Mutating a minibinder against a Pseudomonas phage ABA sandwich domain-containing protein

Target sequence: MTDNELLQLSAKAMGFELEYRRGSDAFYYDDPDSGREQWQPLSDEGQAVRVAVELQLSILWFTNLQYVMVERGGFGENIGWTDDADRGSALCRAITVVAAQIGSTLP

Starting minibinder sequence: NQQAQAVAKFLEWAEKNTSERTYQLAVELAIRLLEGEITQEQFERYLKVIDKKLVEKFIELAQ

Computed backbone of the complex, before any changes:
């Protein structure tokens, strides 16, 4: 899946309506707490954690192997890193991918 | 026991038939299973996340 597909499908899983804004080349949604903001769970750890909480995703660390797995039921993704500074982005990506897998099963 | 025998056969197969990285993940999951940290149902789900062929082979060897 492309990053745009991941964004659209993860938002679908969350029940968010996205607006694409050509000027910023980005998707926006209405957050009930903070108002209108960009949908970026691939890089925004706060948004990614909210996704994991709302969808009740399991997070399994393989720290010695530099992998993180995110899963729920029949959905899952395993993301590796080489630099420990990238652990946050690896988790964000794993969460967003699994959310998109869930979103892809919705009408 | 039967679980330990199935895991041992599976890891022998995985060492010869998967990448070093995949084998290392399978070993880590097997340790967690045998130490009781995860159930066999969880072990099978996690193997499937890594690669469907892993869970299929483990189930075959556990019969």
């Amino acid at each position: 899946m492309t990053d745009n597909e991941l964004l659209q499908l993860s938002a679908k899983a969350m029940g968010f309506e996205l607006e694409y804004r050509r000027g910023s080349d980005a998707f926006y949604y209405d957050d009930p707490d903070s108002g209108r903001e960009q949908w970026q769970p691939l890089s925004d750890e706060g948004q990614a954690v909210r996704v994991a909480v709302e969808l009740q995703l399991s997070i399994l660390w393989f720290t010695n192997l530099q992998y993180v797995m995110v899963e729920r039921g029949g959905f899952g993704e395993n993301i590796g890193w080489t630099d420990d500074a990238d652990r946050g982005s690896a988790l964000c990506r794993a969460i967003t991918v699994v959310a998109a897998q869930i979103g892809s099963t919705l009408p | 026991n039967q679980q330990a025998q199935a895991v041992a056969k599976f890891l022998e197969w995985a060492e010869k038939n998967t990448s070093e990285r995949t084998y290392q993940l399978a070993v880590e999951l097997a340790i967690r299973l045998l130490e009781g940290e995860i159930t066999q149902e969880q072990f099978e789900r996690y193997l499937k996340v890594i690669d469907k062929k892993l869970v299929e082979k483990f189930i075959e060897l556990a019969q």

The target was a phage ABA sandwich domain-containing protein from Pseudomonas, possibly a single domain of it, and the binder was 63 residues long. Nothing was measured: every structure was predicted, and every binding outcome was inferred from those predictions.

The site lay mostly on the target's strands. L60, F62, Y67 and M69, together with the helical L65, formed a largely nonpolar surface, bordered by the acidic E71 and a glycine-rich stretch running from G73 to E77.

The starting binder covered this site with two helices. On helix 2, R21 lay against target Y67 and hydrogen-bonded to it, while Q24, L25, E28 and L29 between them covered target F62, L65 and Y67. Binder R32 reached target F62 and the backbone of W61. On helix 3, R45 formed a salt bridge with target E71, and Y46, V49 and I50 gathered around target M69. Each mutation was made in the binder, on the best design so far, called the current lead.

1. Y46N, on helix 3, was predicted to bind worse than the starting design. The tyrosine had rested on target L60, M69 and E71, whereas the asparagine mutant could not be placed reliably on the target. A short, polar amide probably could not cover the leucine and methionine as a broad ring did.

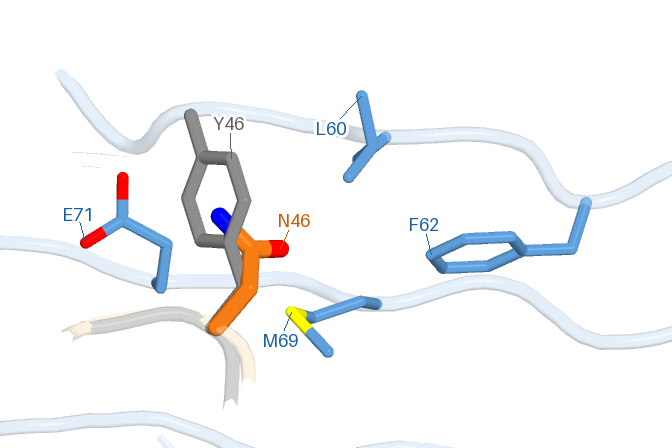
Y46N laid onto the earlier design's pose, with the old side chain in gray, the new one in orange, and target L60, F62, M69 and E71 in blue. In every panel, a dashed line is a polar contact in that particular model; a bond that most other predictions lack is treated as absent in the text.

2. For R32Q, on helix 2, the predicted effect was negative. Arginine had hydrogen-bonded to the backbone of target W61 and leaned on F62, but glutamine only grazed F62. Although glutamine can donate hydrogen bonds, it is shorter and seemingly could not reach the same backbone group.

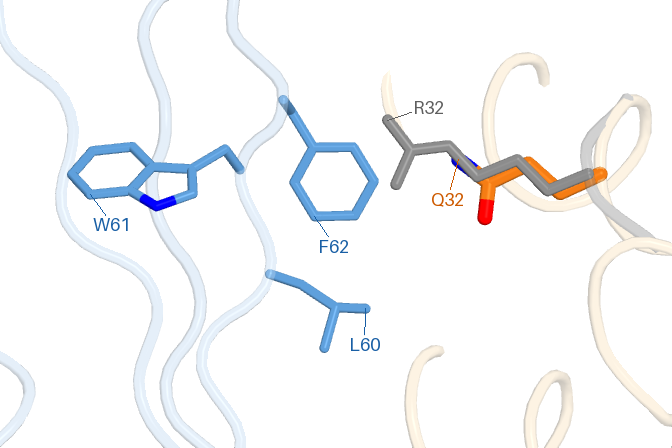
R32Q beside target L60, W61 and F62.

3. The helix 3 mutant R45Y was predicted to bind much worse. Arginine had paired with target E71 and touched G73; with tyrosine, no dependable binding arrangement emerged. The mutation both removed a charge and introduced a rigid ring beside a target loop, and this mutant alone could not separate the two effects.

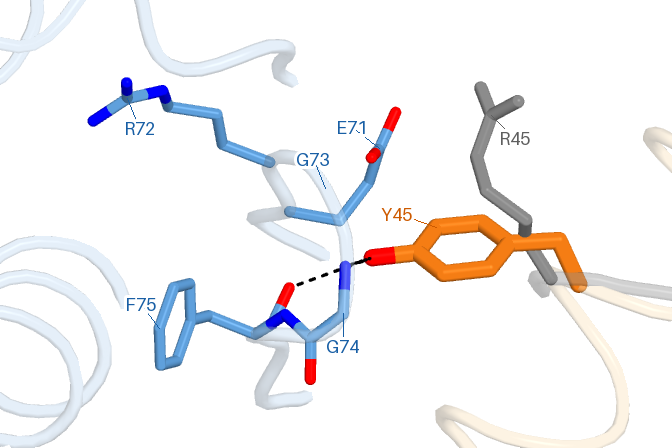
R45Y with target E71, R72, G73, G74 and F75.

4. V49E, also on helix 3, had a strongly negative predicted effect. Valine had fitted against target M69, G76 and E77, and its replacement left the binder's placement uncertain. A carboxylate is costly to withdraw from water, and here it may also have been repelled by target E71 and E77. The starting design remained the current lead.

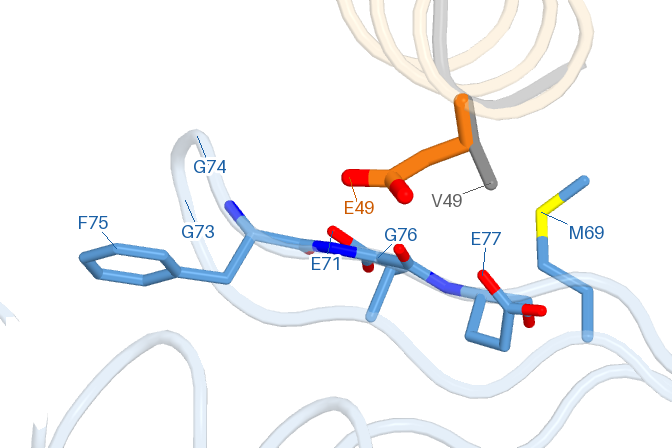
V49E laid onto the earlier design's pose, near target M69, E71, G76 and E77.

5. With L25F, on helix 2, the binder was predicted to bind better. Phenylalanine kept the leucine's contacts with target F62, L65 and Y67 and extended to N78. Elsewhere, binder R45 settled against its salt-bridge partner, target E71. The larger ring plausibly filled this partly aromatic patch more completely while remaining nonpolar. L25F was carried forward as the current lead.

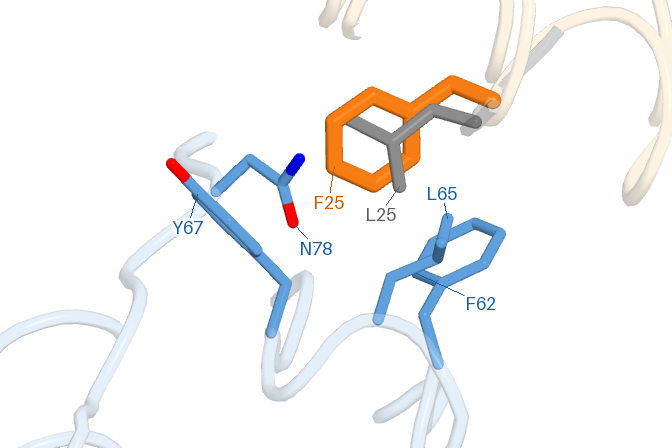
L25F among target F62, L65, Y67 and N78.

6. R45P was predicted to bind about as well as the current lead. Proline still touched target E71, but the salt bridge and the contact with G73 were gone. The charge pair therefore appeared dispensable, which suggested that the tyrosine of mutant 3 had suffered more from its shape than from its lack of charge. The mutation was not retained.

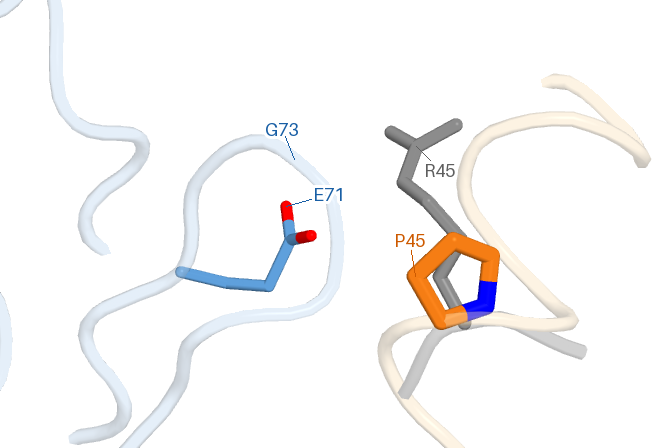
R45P next to target E71 and G73.

7. The predicted effect of Y46K was strongly negative. Without the ring that had covered target L60, M69 and E71, the complex could not be modelled with confidence. Lysine might in principle pair with E71, but a flexible, charged chain was probably a poor match for the two nonpolar residues beside it.

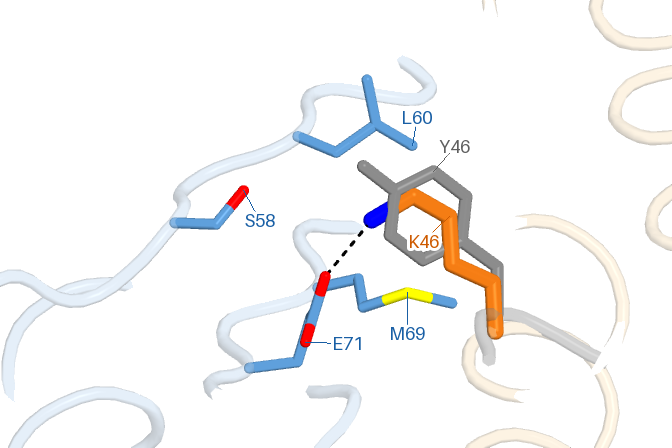
Y46K with target S58, L60, M69 and E71.

8. Y46I was predicted to bind much worse than the current lead. Isoleucine is nonpolar, like target L60 and M69, yet this mutant also lacked a trustworthy position on the target. Hydrophobicity alone thus seemed insufficient, perhaps because a short, branched side chain lacks the reach and flat face of tyrosine.

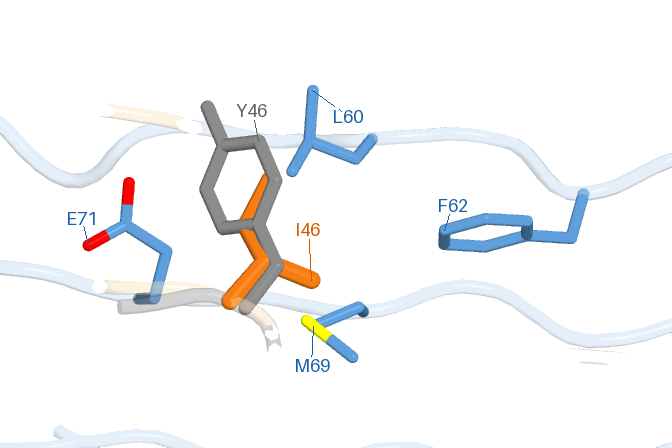
Y46I near target L60, F62, M69 and E71.

9. R21L, on helix 2, had a large positive predicted effect. In the current lead, arginine lay against target Y67 but no longer showed the hydrogen bond seen at the start. Leucine touched the same residue, so the contacts alone did not explain the gain. Possibly it covered the aromatic ring without the cost of holding a charge at the interface. The current lead became R21L+L25F.

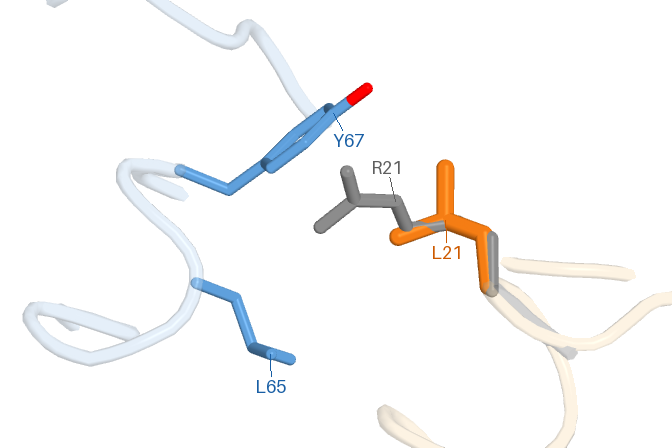
R21L beside target L65 and Y67.

10. The R32K mutant was predicted to bind worse. Lysine kept the positive charge and the contact with target F62 and added one with L60, while binder E28 gained a contact with target L65. However, the hydrogen bond to the backbone of target W61 disappeared. Charge and extra packing apparently could not stand in for arginine's guanidinium group.

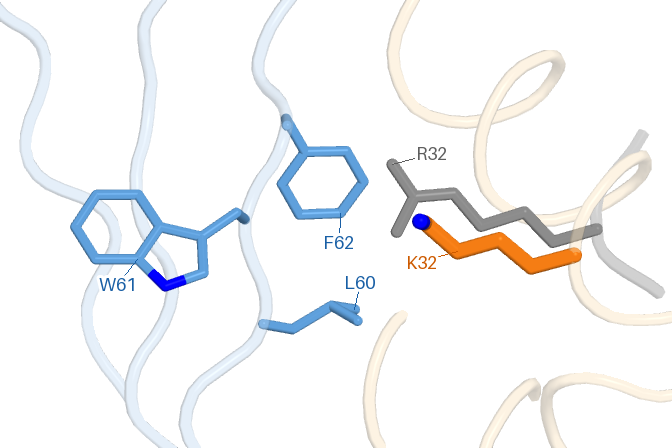
R32K with target L60, W61 and F62.

11. For L21H, the predicted effect was large and negative. Leucine had rested on target Y67, whereas the histidine mutant gave no convincing model of the complex. Since both histidine and arginine fared much worse than leucine, this position seemed to prefer a nonpolar side chain.

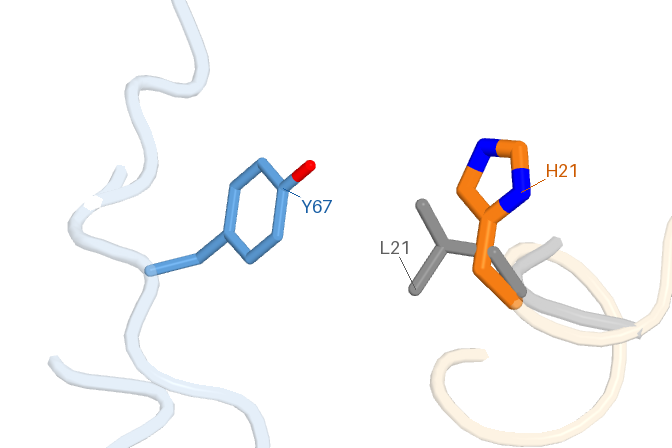
L21H laid onto the earlier design's pose, next to target Y67.

12. R32Y was predicted to bind worse than the current lead. Tyrosine preserved a hydrogen bond to the backbone of target W61, but lay against L60 instead of F62. Binder E28 again picked up target L65. The hydrogen bond by itself was apparently not enough, and arginine's advantage may have come from making it while also touching F62.

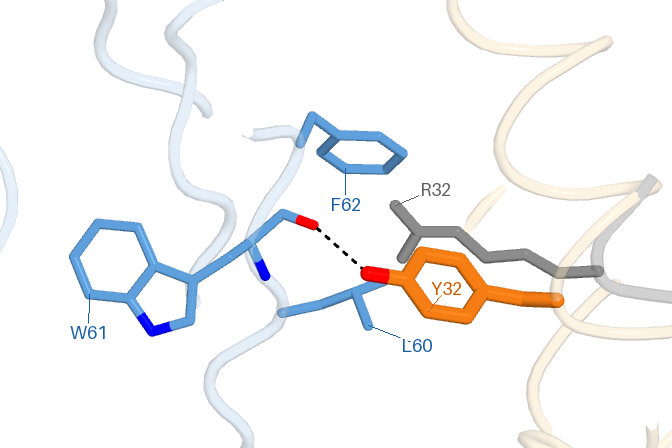
R32Y alongside target L60, W61 and F62.

13. Y46K, now made on R21L+L25F, was again predicted to bind much worse. The tyrosine's packing against target L60, M69 and E71 gave way to an uncertain placement of the binder. The improvement on helix 2 did not appear to compensate for losing this ring on helix 3.

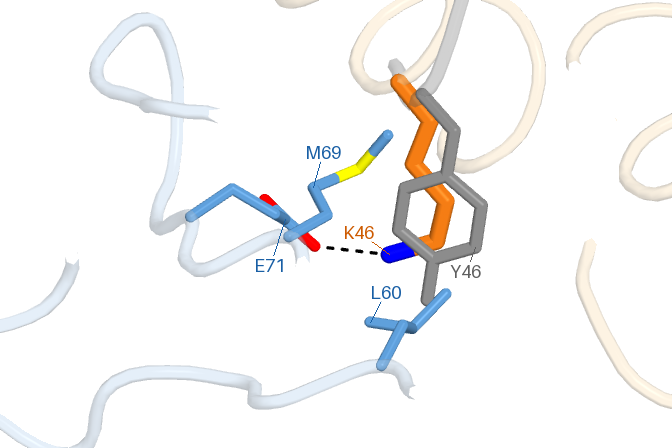
Y46K beside target L60, M69 and E71.

14. V49F had a negative predicted effect. Phenylalanine kept target M69 and G76, lost E77, and spread onto E71, G74 and F75. Its neighbors in the binder adjusted: R45 stopped packing against target E71 and hydrogen-bonded to the G73 backbone, while Y46 gained a hydrogen bond to target E71. These added contacts did not account for the decline, although the bulky ring may have disturbed a fit that suited the compact valine.

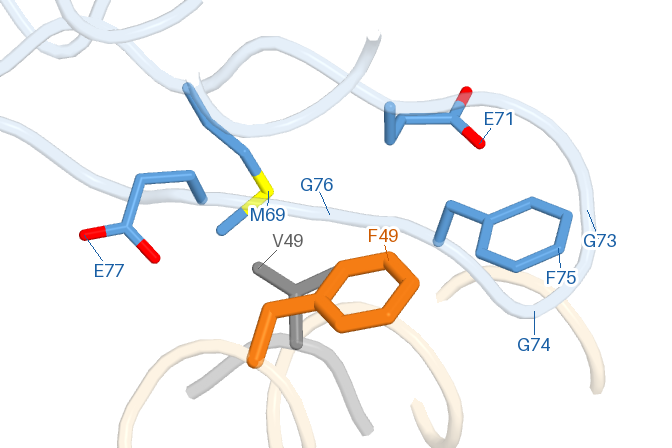
V49F with target M69, E71 and the stretch from G73 to E77.

15. The reversion F25L was predicted to bind worse. Leucine touched target F62 and L65 but fell short of Y67 and N78, both of which phenylalanine had reached. This agreed with mutant 5 and indicated that the ring still contributed once binder L21 was present, so F25 stayed.

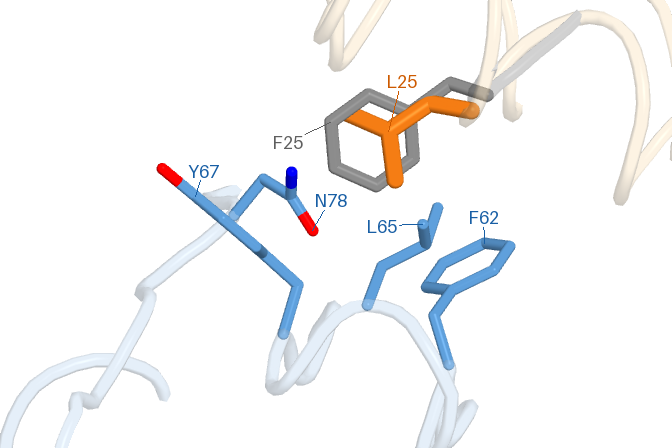
F25L among target F62, L65, Y67 and N78.

16. With Y46L, the predicted effect was strongly negative. Leucine met the same target residues as tyrosine, namely L60, M69 and E71, though binder R45 lost its packing against E71. So small a change in contacts hardly explained so large an effect. Together with the asparagine, lysine and isoleucine mutants, it suggested that tyrosine's ring, its hydroxyl or both were needed.

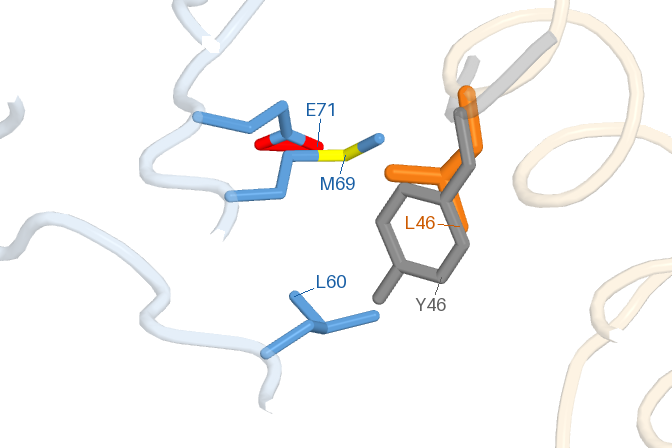
Y46L against target L60, M69 and E71.

17. R45H was predicted to bind worse. Arginine had lain against target E71 and formed a salt bridge with it, whereas histidine only brushed G73. Proline had been tolerated while still touching E71, so some contact there may have mattered more than charge. Neither aromatic replacement, histidine or tyrosine, appeared to suit the position.

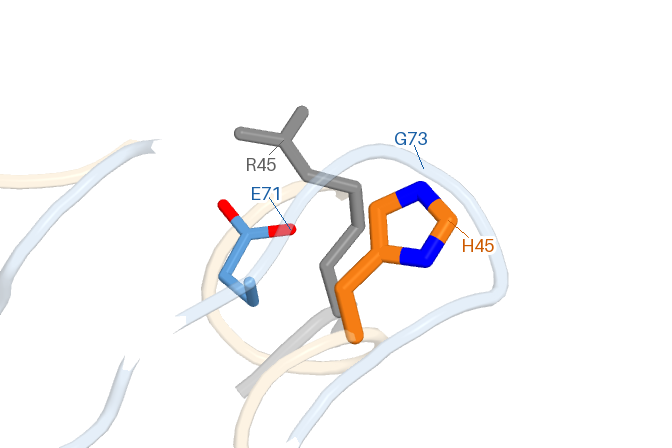
R45H near target E71 and G73.

18. The R32V mutant was predicted to bind much worse. Valine made no lasting contact with the target, giving up both the W61 backbone hydrogen bond and the packing against F62. Binder R45 also ceased to rest on target E71. Valine was presumably too short to span the gap, and its branching near the backbone is generally unfavorable in a helix.

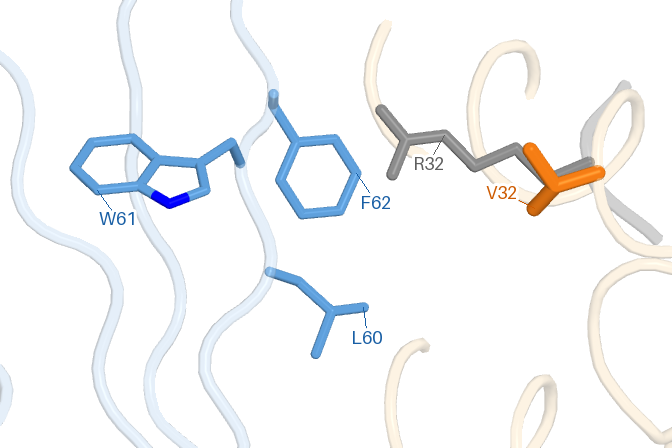
R32V shown with target L60, W61 and F62.

19. R32F had a large negative predicted effect. The ring lay against target L60 and F62, and binder E28 gained target L65, but phenylalanine's side chain could not hydrogen-bond to the backbone of target W61. Tyrosine, which differs only by a hydroxyl and did make that bond, had cost less. This pointed to a need for a polar tip at position 32, and the current lead was unchanged.

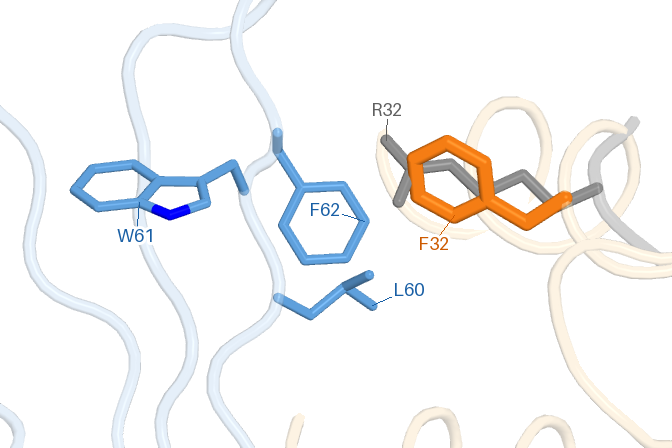
R32F next to target L60, W61 and F62.

The best design overall was R21L+L25F. It was predicted to bind much better than the starting design, and its interface was modelled with confidence.

Final minibinder sequence: NQQAQAVAKFLEWAEKNTSELTYQFAVELAIRLLEGEITQEQFERYLKVIDKKLVEKFIELAQ

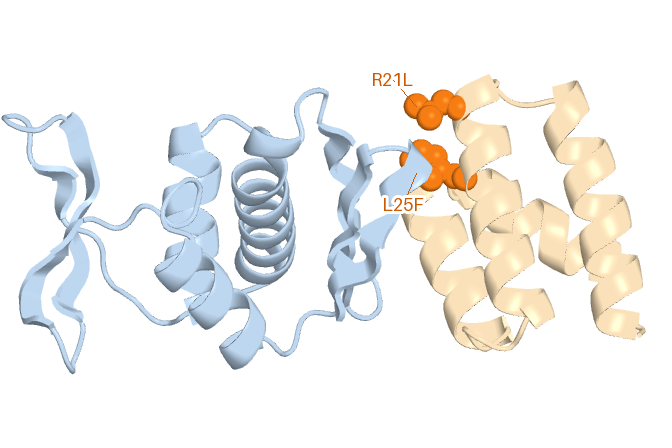
The whole final complex, with the target in pale blue, the binder in pale orange, and the side chains changed by R21L+L25F as orange spheres.

On binder helix 2, the predictions favored nonpolar side chains over the target's aromatic patch: leucine at 21 against Y67, and phenylalanine at 25 across F62, L65, Y67 and N78. At 32 they favored arginine, the only residue tried that both hydrogen-bonded to the target W61 backbone and rested on F62. Replacements there with a polar tip cost less than wholly nonpolar ones. Binder Q24, E28 and L29, like I50 on the next helix, also lined the interface but were never varied, so their preferences remained unknown.

On helix 3, the predictions favored tyrosine at 46 over target L60, M69 and E71, and a compact, nonpolar valine at 49 beside target M69, G76 and E77. Position 45 accepted arginine or proline, both of which touched target E71. The choices they argued against were charged or polar residues at 21, a return to leucine at 25, short or purely hydrophobic residues at 32, aromatic rings at 45, nonaromatic residues at 46, and an acid or a bulky ring at 49.